Researcher: The target is a calcium-binding protein: MAYSTSNPPVLITQGIAGFRIWKYESVDAATLVRVSGYFTNGWQLGMRANDIVFVTDTDSSNGTTIHTVNSASSSGVDLTDGLAVGTTDTD

The starting nanobody, numbered sequentially along its chain, is: EVQLVESGGGVVQPGGSLRLSCAASGSIDSINATAWYRQAPGKQRELVALIDEKGYTDSADSVKGRFTISRVNAKDTVYLQMNSLRPEDTALYYCYMLILSSGTYYHYWGQGTLVTVSS

Predicted starting complex, target first:
Amino acid sequence: MAYSTSNPPVLITQGIAGFRIWKYESVDAATLVRVSGYFTNGWQLGMRANDIVFVTDTDSSNGTTIHTVNSASSSGVDLTDGLAVGTTDTD
Amino acid sequence: EVQLVESGGGVVQPGGSLRLSCAASGSIDSINATAWYRQAPGKQRELVALIDEKGYTDSADSVKGRFTISRVNAKDTVYLQMNSLRPEDTALYYCYMLILSSGTYYHYWGQGTLVTVSS
Repeated sequence: MAYSTSNPPVLITQGIAGFRIWKYESVDAATLVRVSGYFTNGWQLGMRANDIVFVTDTDSSNGTTIHTVNSASSSGVDLTDGLAVGTTDTD
Repeated sequence: EVQLVESGGGVVQPGGSLRLSCAASGSIDSINATAWYRQAPGKQRELVALIDEKGYTDSADSVKGRFTISRVNAKDTVYLQMNSLRPEDTALYYCYMLILSSGTYYHYWGQGTLVTVSS
């Protein structure tokens, strides 16, 4: 499903020194999740610029990408394009 | 204030083609993303294909090479060209748009159009 406030990004750190790491799992591709405005309540949840977000796409090989919050305000949250976590397992 | 209308669903034989369309109307400042989702009976709704405001496209692995999302002339209409259809593509197909309206982002959904692929 597209973003719902009932499946929010989840803070996985205590937010020490103003730094936060978030986890978000969805059937949505990271290419949709990173579009500005996708997290409609991200600011209210506490997302801020320079936070780290791990995005896992649960219906396409379970790929995970790592993003920085590029900008955040009460009007929207935008993620960077992201860095794919490698899925190759050679051993 | 924003409404999405899908069309183009129907019954086709395996190997056939359909073109779905989705038109948006209402109070729209910008469309930041458009996507097609599908939901087969007893399955979770899954993302099929997307196109963003810059024209970047992506699609689910299961439909790569067979389905193409596109936007024509106006930003408000998006198409899904479905080729080489298989029985497993049978589902209710939903149009989705991420829309900026009056300074606020919203997720909008159509009511769905049924695609049946049967031999």

Modeller: All structures and binding effects here are computed estimates, untested by experiment.

Researcher: Is Y105F, in the binder's CDR3, an upgrade?

Modeller: Yes, a predicted upgrade, and it enters the parent sequence. Tyr105 rests against target Ser36, Gly37 and Ser75; phenylalanine trades Ser36 for Gly76, while binder Trp109 picks up target Met1. This patch of small residues may prefer a ring without the polar hydroxyl.

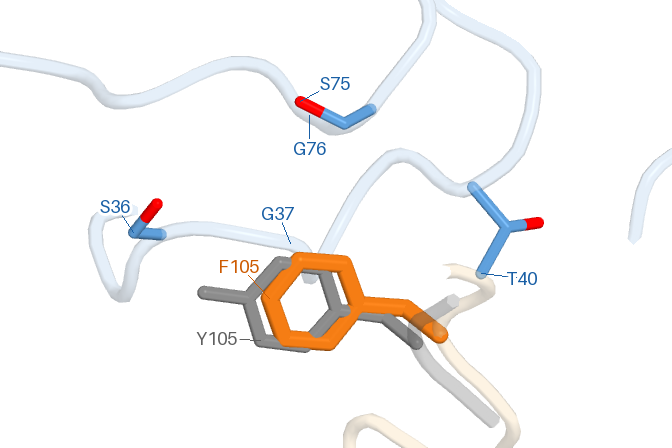
Y105F, with the old side chain gray, the new one orange, and target Ser36, Gly37, Ser75 and Gly76 blue. Here and below, any dashes link polar atoms that lie close in one sampled model; the text follows the consensus of the predictions, so the two can differ.

Researcher: True or false: compared with the parent sequence, L98I in CDR3 changes binding very little.

Modeller: False; predicted binding improves, and the mutation is kept. Isoleucine retains target Gly37 and Tyr38 but loses Val35. Among several shifts nearby, binder His107 gains a hydrogen bond to the target's Gly37 backbone. Branching closer to the backbone may help neighbouring residues settle.

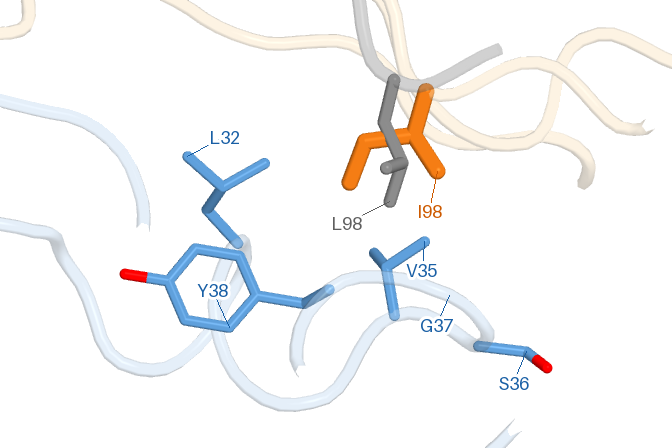
L98I beside target Val35, Gly37 and Tyr38.

Researcher: Say we engineer D58S into CDR2. Gain, loss, or no real change in binding?

Modeller: A predicted loss. Serine preserves aspartate's hydrogen bond to target Thr31 but no longer packs against it, suggesting that the bond alone is insufficient.

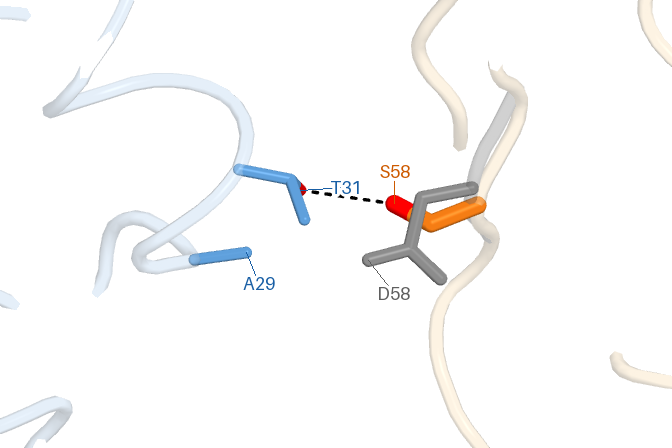
D58S beside target Ala29 and Thr31.

Researcher: Is I98D in CDR3 an upgrade?

Modeller: No, a large predicted downgrade. Isoleucine lies against target Gly37 and Tyr38, whereas this variant cannot be placed reliably, so its contacts are unknown. Burying a charge in a nonpolar contact is a plausible cause.

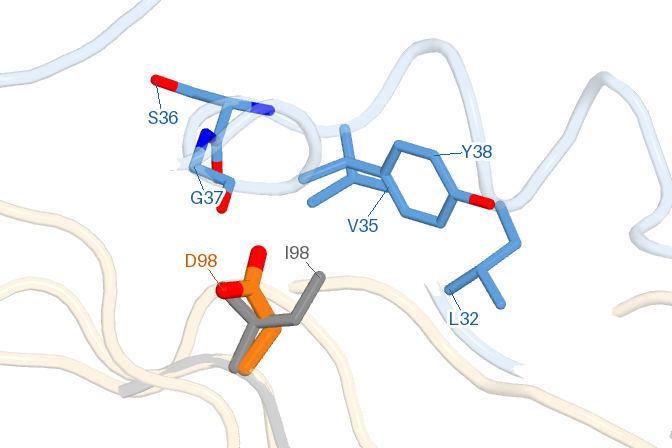
I98D, overlaid on the parent sequence's pose, beside target Val35, Gly37 and Tyr38.

Researcher: True or false: D52W in CDR2 changes binding very little.

Modeller: False; modelled binding deteriorates sharply. Aspartate only grazes target Arg34 and Val35. Tryptophan presses against target Thr31 and Val35, while binder Tyr56 loses its Thr31 contact. The bulky ring probably crowds this edge of the interface.

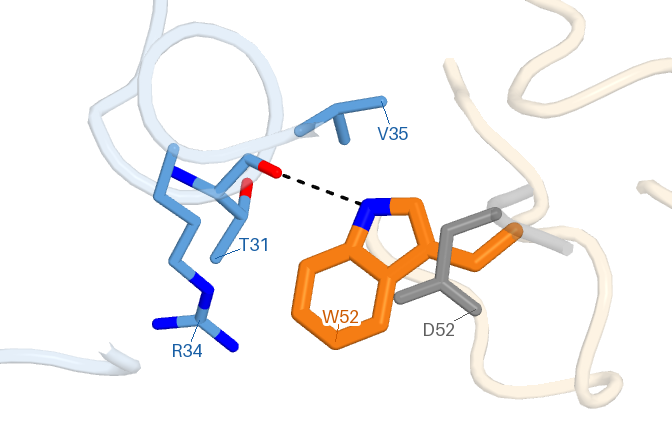
D52W beside target Thr31, Arg34 and Val35.

Researcher: Say we put Y56I into CDR2. Gain, loss, or no real change?

Modeller: No real change is predicted, so Tyr56 stays. Its contact with target Thr31 gives way to a glancing one with Arg34. That packing seems dispensable, so its loss alone is unlikely to explain D52W.

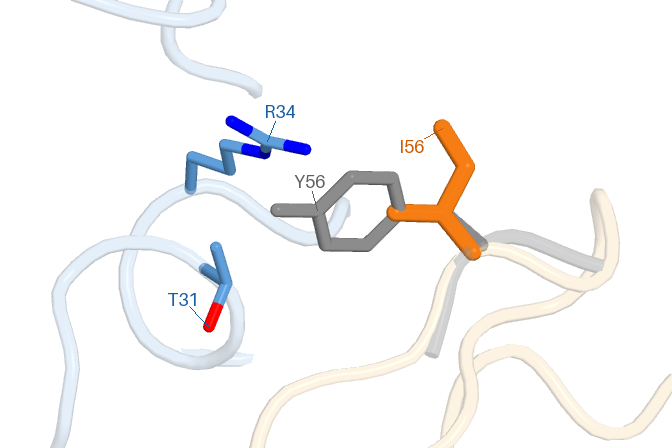
Y56I beside target Thr31 and Arg34.

Researcher: Is G103D in CDR3 an upgrade?

Modeller: No, more of a sidegrade in the predictions, and Gly103 stays. Both residues merely skim target Ser75, so the added charge probably remains in water.

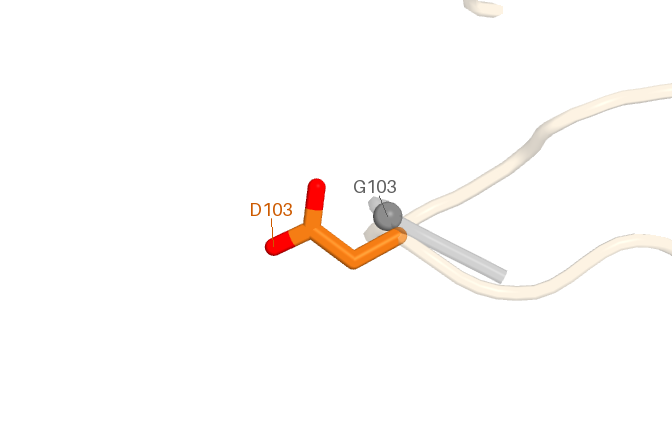
G103D, with no target residue close enough to draw.

Researcher: True or false: Y96K in CDR3 changes binding very little.

Modeller: False; predicted binding deteriorates. Tyrosine sits against target Ala2 and Leu32, while lysine only brushes them and Asp28, forming no salt bridge. Binder His107 also loses its hydrogen bond to target Gly37. An unpaired charge may be costly in these nonpolar surroundings.

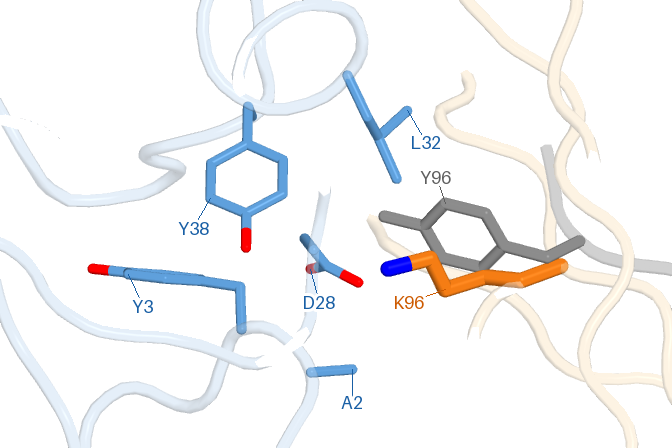
Y96K beside target Ala2, Asp28 and Leu32.

Researcher: Say we introduce Y96N at the same position. Gain, loss, or no real change?

Modeller: No real change in computed binding, so the parent sequence stands. Asparagine scarcely reaches target Ala2 and misses Leu32. Binder His107 gains target Ala2 and Tyr3, perhaps compensating, though it loses Thr40 and the Gly37 bond. This points to lysine's charge, more than the missing ring, as the problem in Y96K.

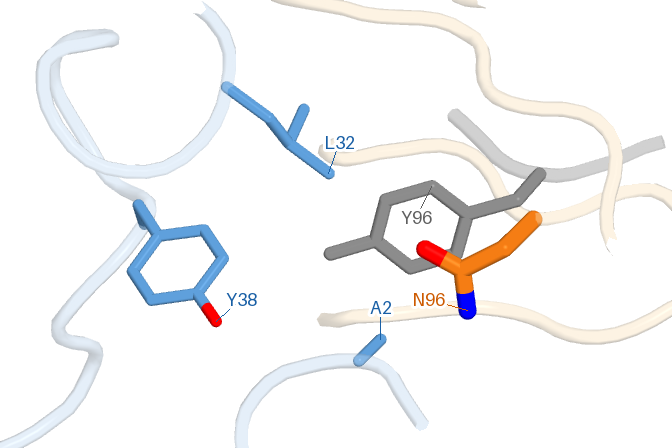
Y96N beside target Ala2, Leu32 and Tyr38.

Researcher: Is F105W in CDR3 an upgrade?

Modeller: No, a predicted downgrade. In the current parent sequence, Phe105 covers target Ser36 and Gly37. Tryptophan keeps both and adds a hydrogen bond to the target's Ser75 backbone, so the contacts don't explain the decline.

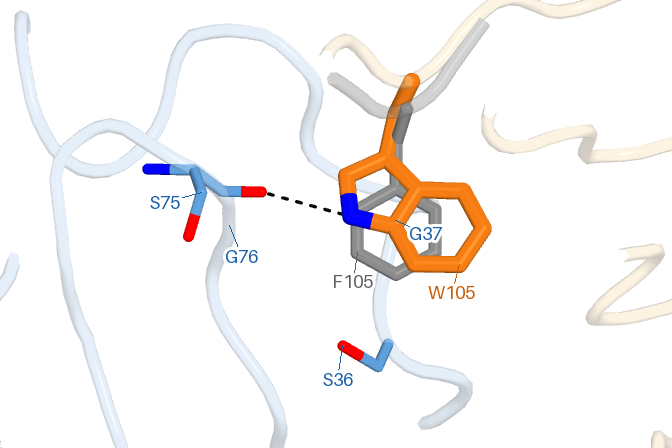
F105W beside target Ser36, Gly37 and Ser75.

Researcher: True or false: D58F in CDR2 changes binding very little.

Modeller: False; binding is expected to weaken. Phenylalanine meets target Ala29 and Thr31 but cannot make aspartate's hydrogen bond, and binder Leu47 loses target Leu32. Together with D58S, this suggests that target Thr31 favors a partner offering both a hydrogen bond and a close fit.

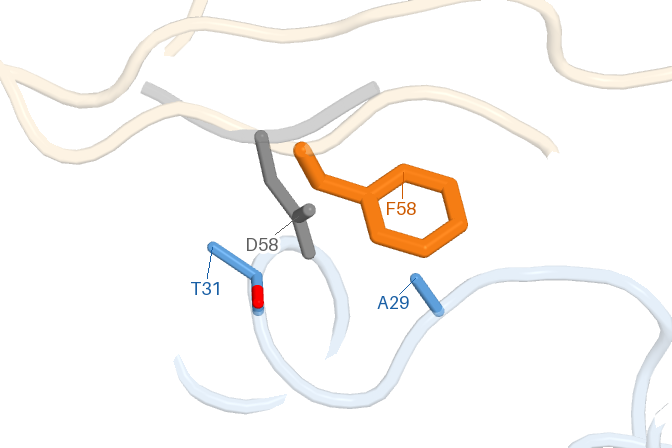
D58F beside target Ala29 and Thr31.

Researcher: Say we engineer D52N into CDR2. Gain, loss, or no real change?

Modeller: No real change is predicted, and Asp52 stays. Asparagine keeps the faint contact with target Val35 and drops the one with Arg34. Given the tryptophan result, size seems to matter more here than charge.

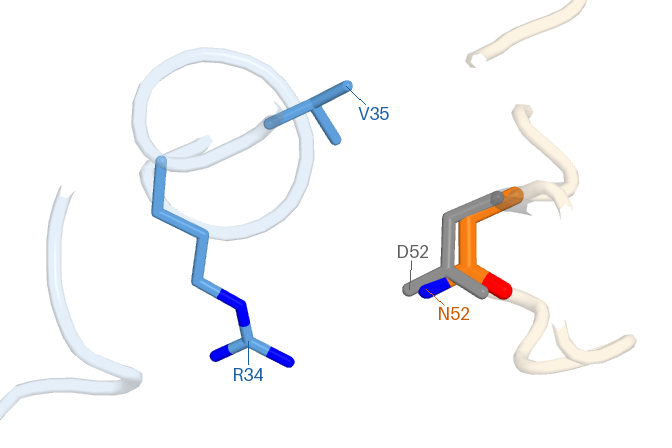
D52N beside target Arg34 and Val35.

Researcher: Is Y96G in CDR3 an upgrade?

Modeller: No, a predicted sidegrade, and it isn't kept. Glycine gives up target Ala2 and Leu32 and hardly reaches Met1. Binder Ile98 and His107 both gain contact with that methionine, so neighbours may again make up for the missing ring.

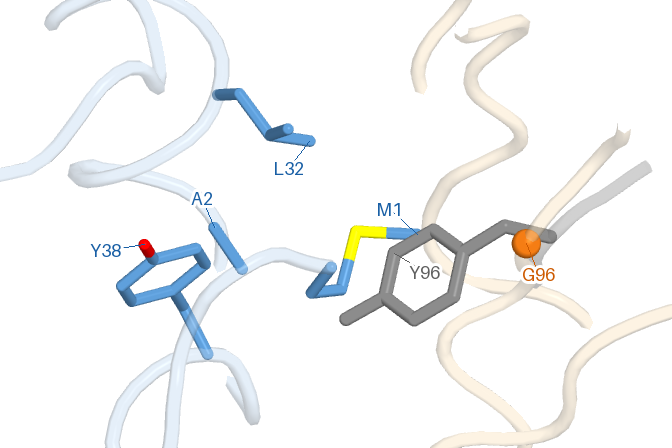
Y96G beside target Met1, Ala2 and Leu32.

Researcher: True or false: F105L in CDR3 changes binding very little.

Modeller: False; computed binding deteriorates. Leucine still meets target Ser36 and Gly37, and binder Asp52 even gains a salt bridge with target Arg34, so the contacts offer no clear cause. A flat phenyl ring may simply lie better against this loop.

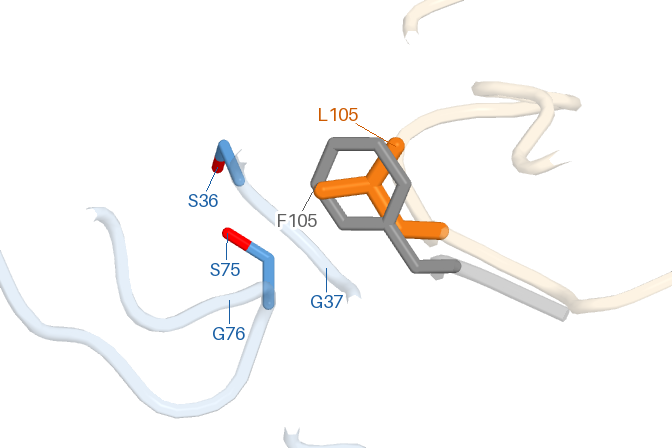
F105L beside target Ser36, Gly37 and Ser75.

Researcher: Say we put Y96W into CDR3. Gain, loss, or no real change?

Modeller: A predicted gain, and it joins the parent sequence. Tryptophan retains target Ala2 and Leu32 and extends to Tyr38. Binder Ile98 also gains target Val35, and binder His107 gains target Tyr3. The larger ring plausibly fills space that tyrosine leaves open, which could be why replacing tyrosine with small neutral residues costs so little.

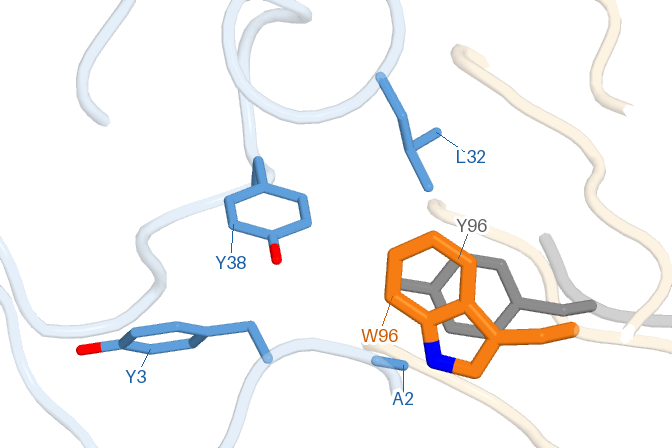
Y96W beside target Ala2, Tyr3, Leu32 and Tyr38.

Researcher: Is K54Y in CDR2 an upgrade?

Modeller: No, more of a predicted sidegrade, so Lys54 stays. Neither side chain makes lasting contact with the target, which probably leaves the change in chemistry with little to act on.

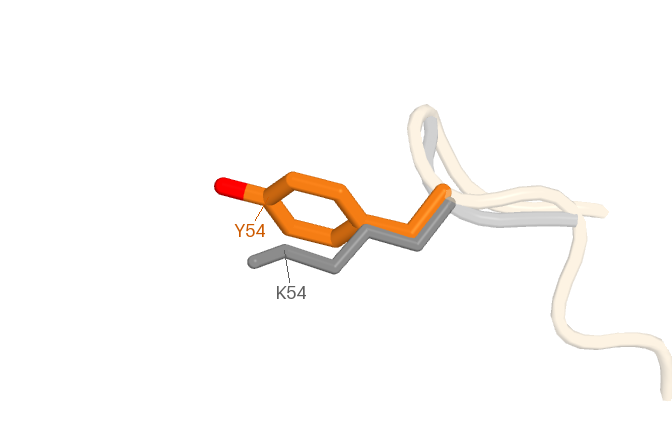
K54Y, with no target residue close enough to draw.

Researcher: Which design comes out best overall?

Modeller: The one carrying Y96W, L98I and Y105F. It is predicted to bind far better than the starting nanobody, with moderate confidence in the modelled interface. Its sequence is: EVQLVESGGGVVQPGGSLRLSCAASGSIDSINATAWYRQAPGKQRELVALIDEKGYTDSADSVKGRFTISRVNAKDTVYLQMNSLRPEDTALYYCWMIILSSGTFYHYWGQGTLVTVSS

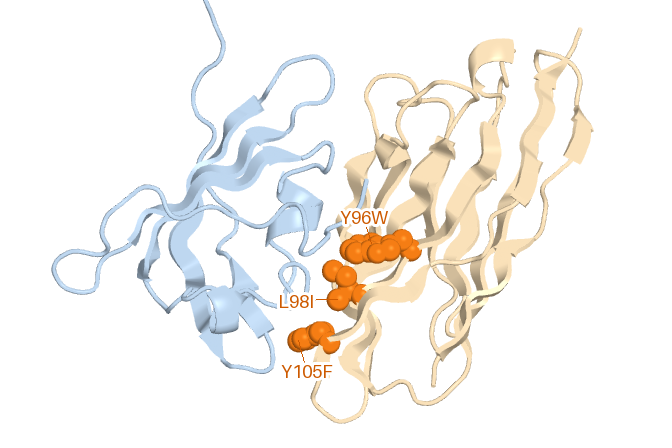
The final complex, with the target pale blue, the binder pale orange, and the Y96W, L98I and Y105F side chains as orange spheres.

Researcher: What does this target want from a binder?

Modeller: The predictions favor well-fitted nonpolar side chains in CDR3: tryptophan at 96 against target Ala2, Leu32 and Tyr38; isoleucine at 98 against target Val35, Gly37 and Tyr38; and phenylalanine at 105 over target Ser36 and Gly37. In CDR2 they favor aspartate at 58, which both hydrogen-bonds to target Thr31 and fits against it.

Other contacts come from positions that no variant probes. Binder His107 hydrogen-bonds to the target's backbone at Gly37 and Tyr38, framework Tyr37 bonds to target Asp28, and binder Leu47 and Leu50 lean on target Leu32.

The predictions disfavor aspartate at binder position 98, lysine at 96, tryptophan's bulk at 52, serine or phenylalanine at 58, and tyrosine, tryptophan or leucine at 105. The mutations at 54, 56 and 103 make little difference. Overall, they favor matching each side chain's shape and polarity to its site, since an extra hydrogen bond or salt bridge does not by itself ensure better modelled binding.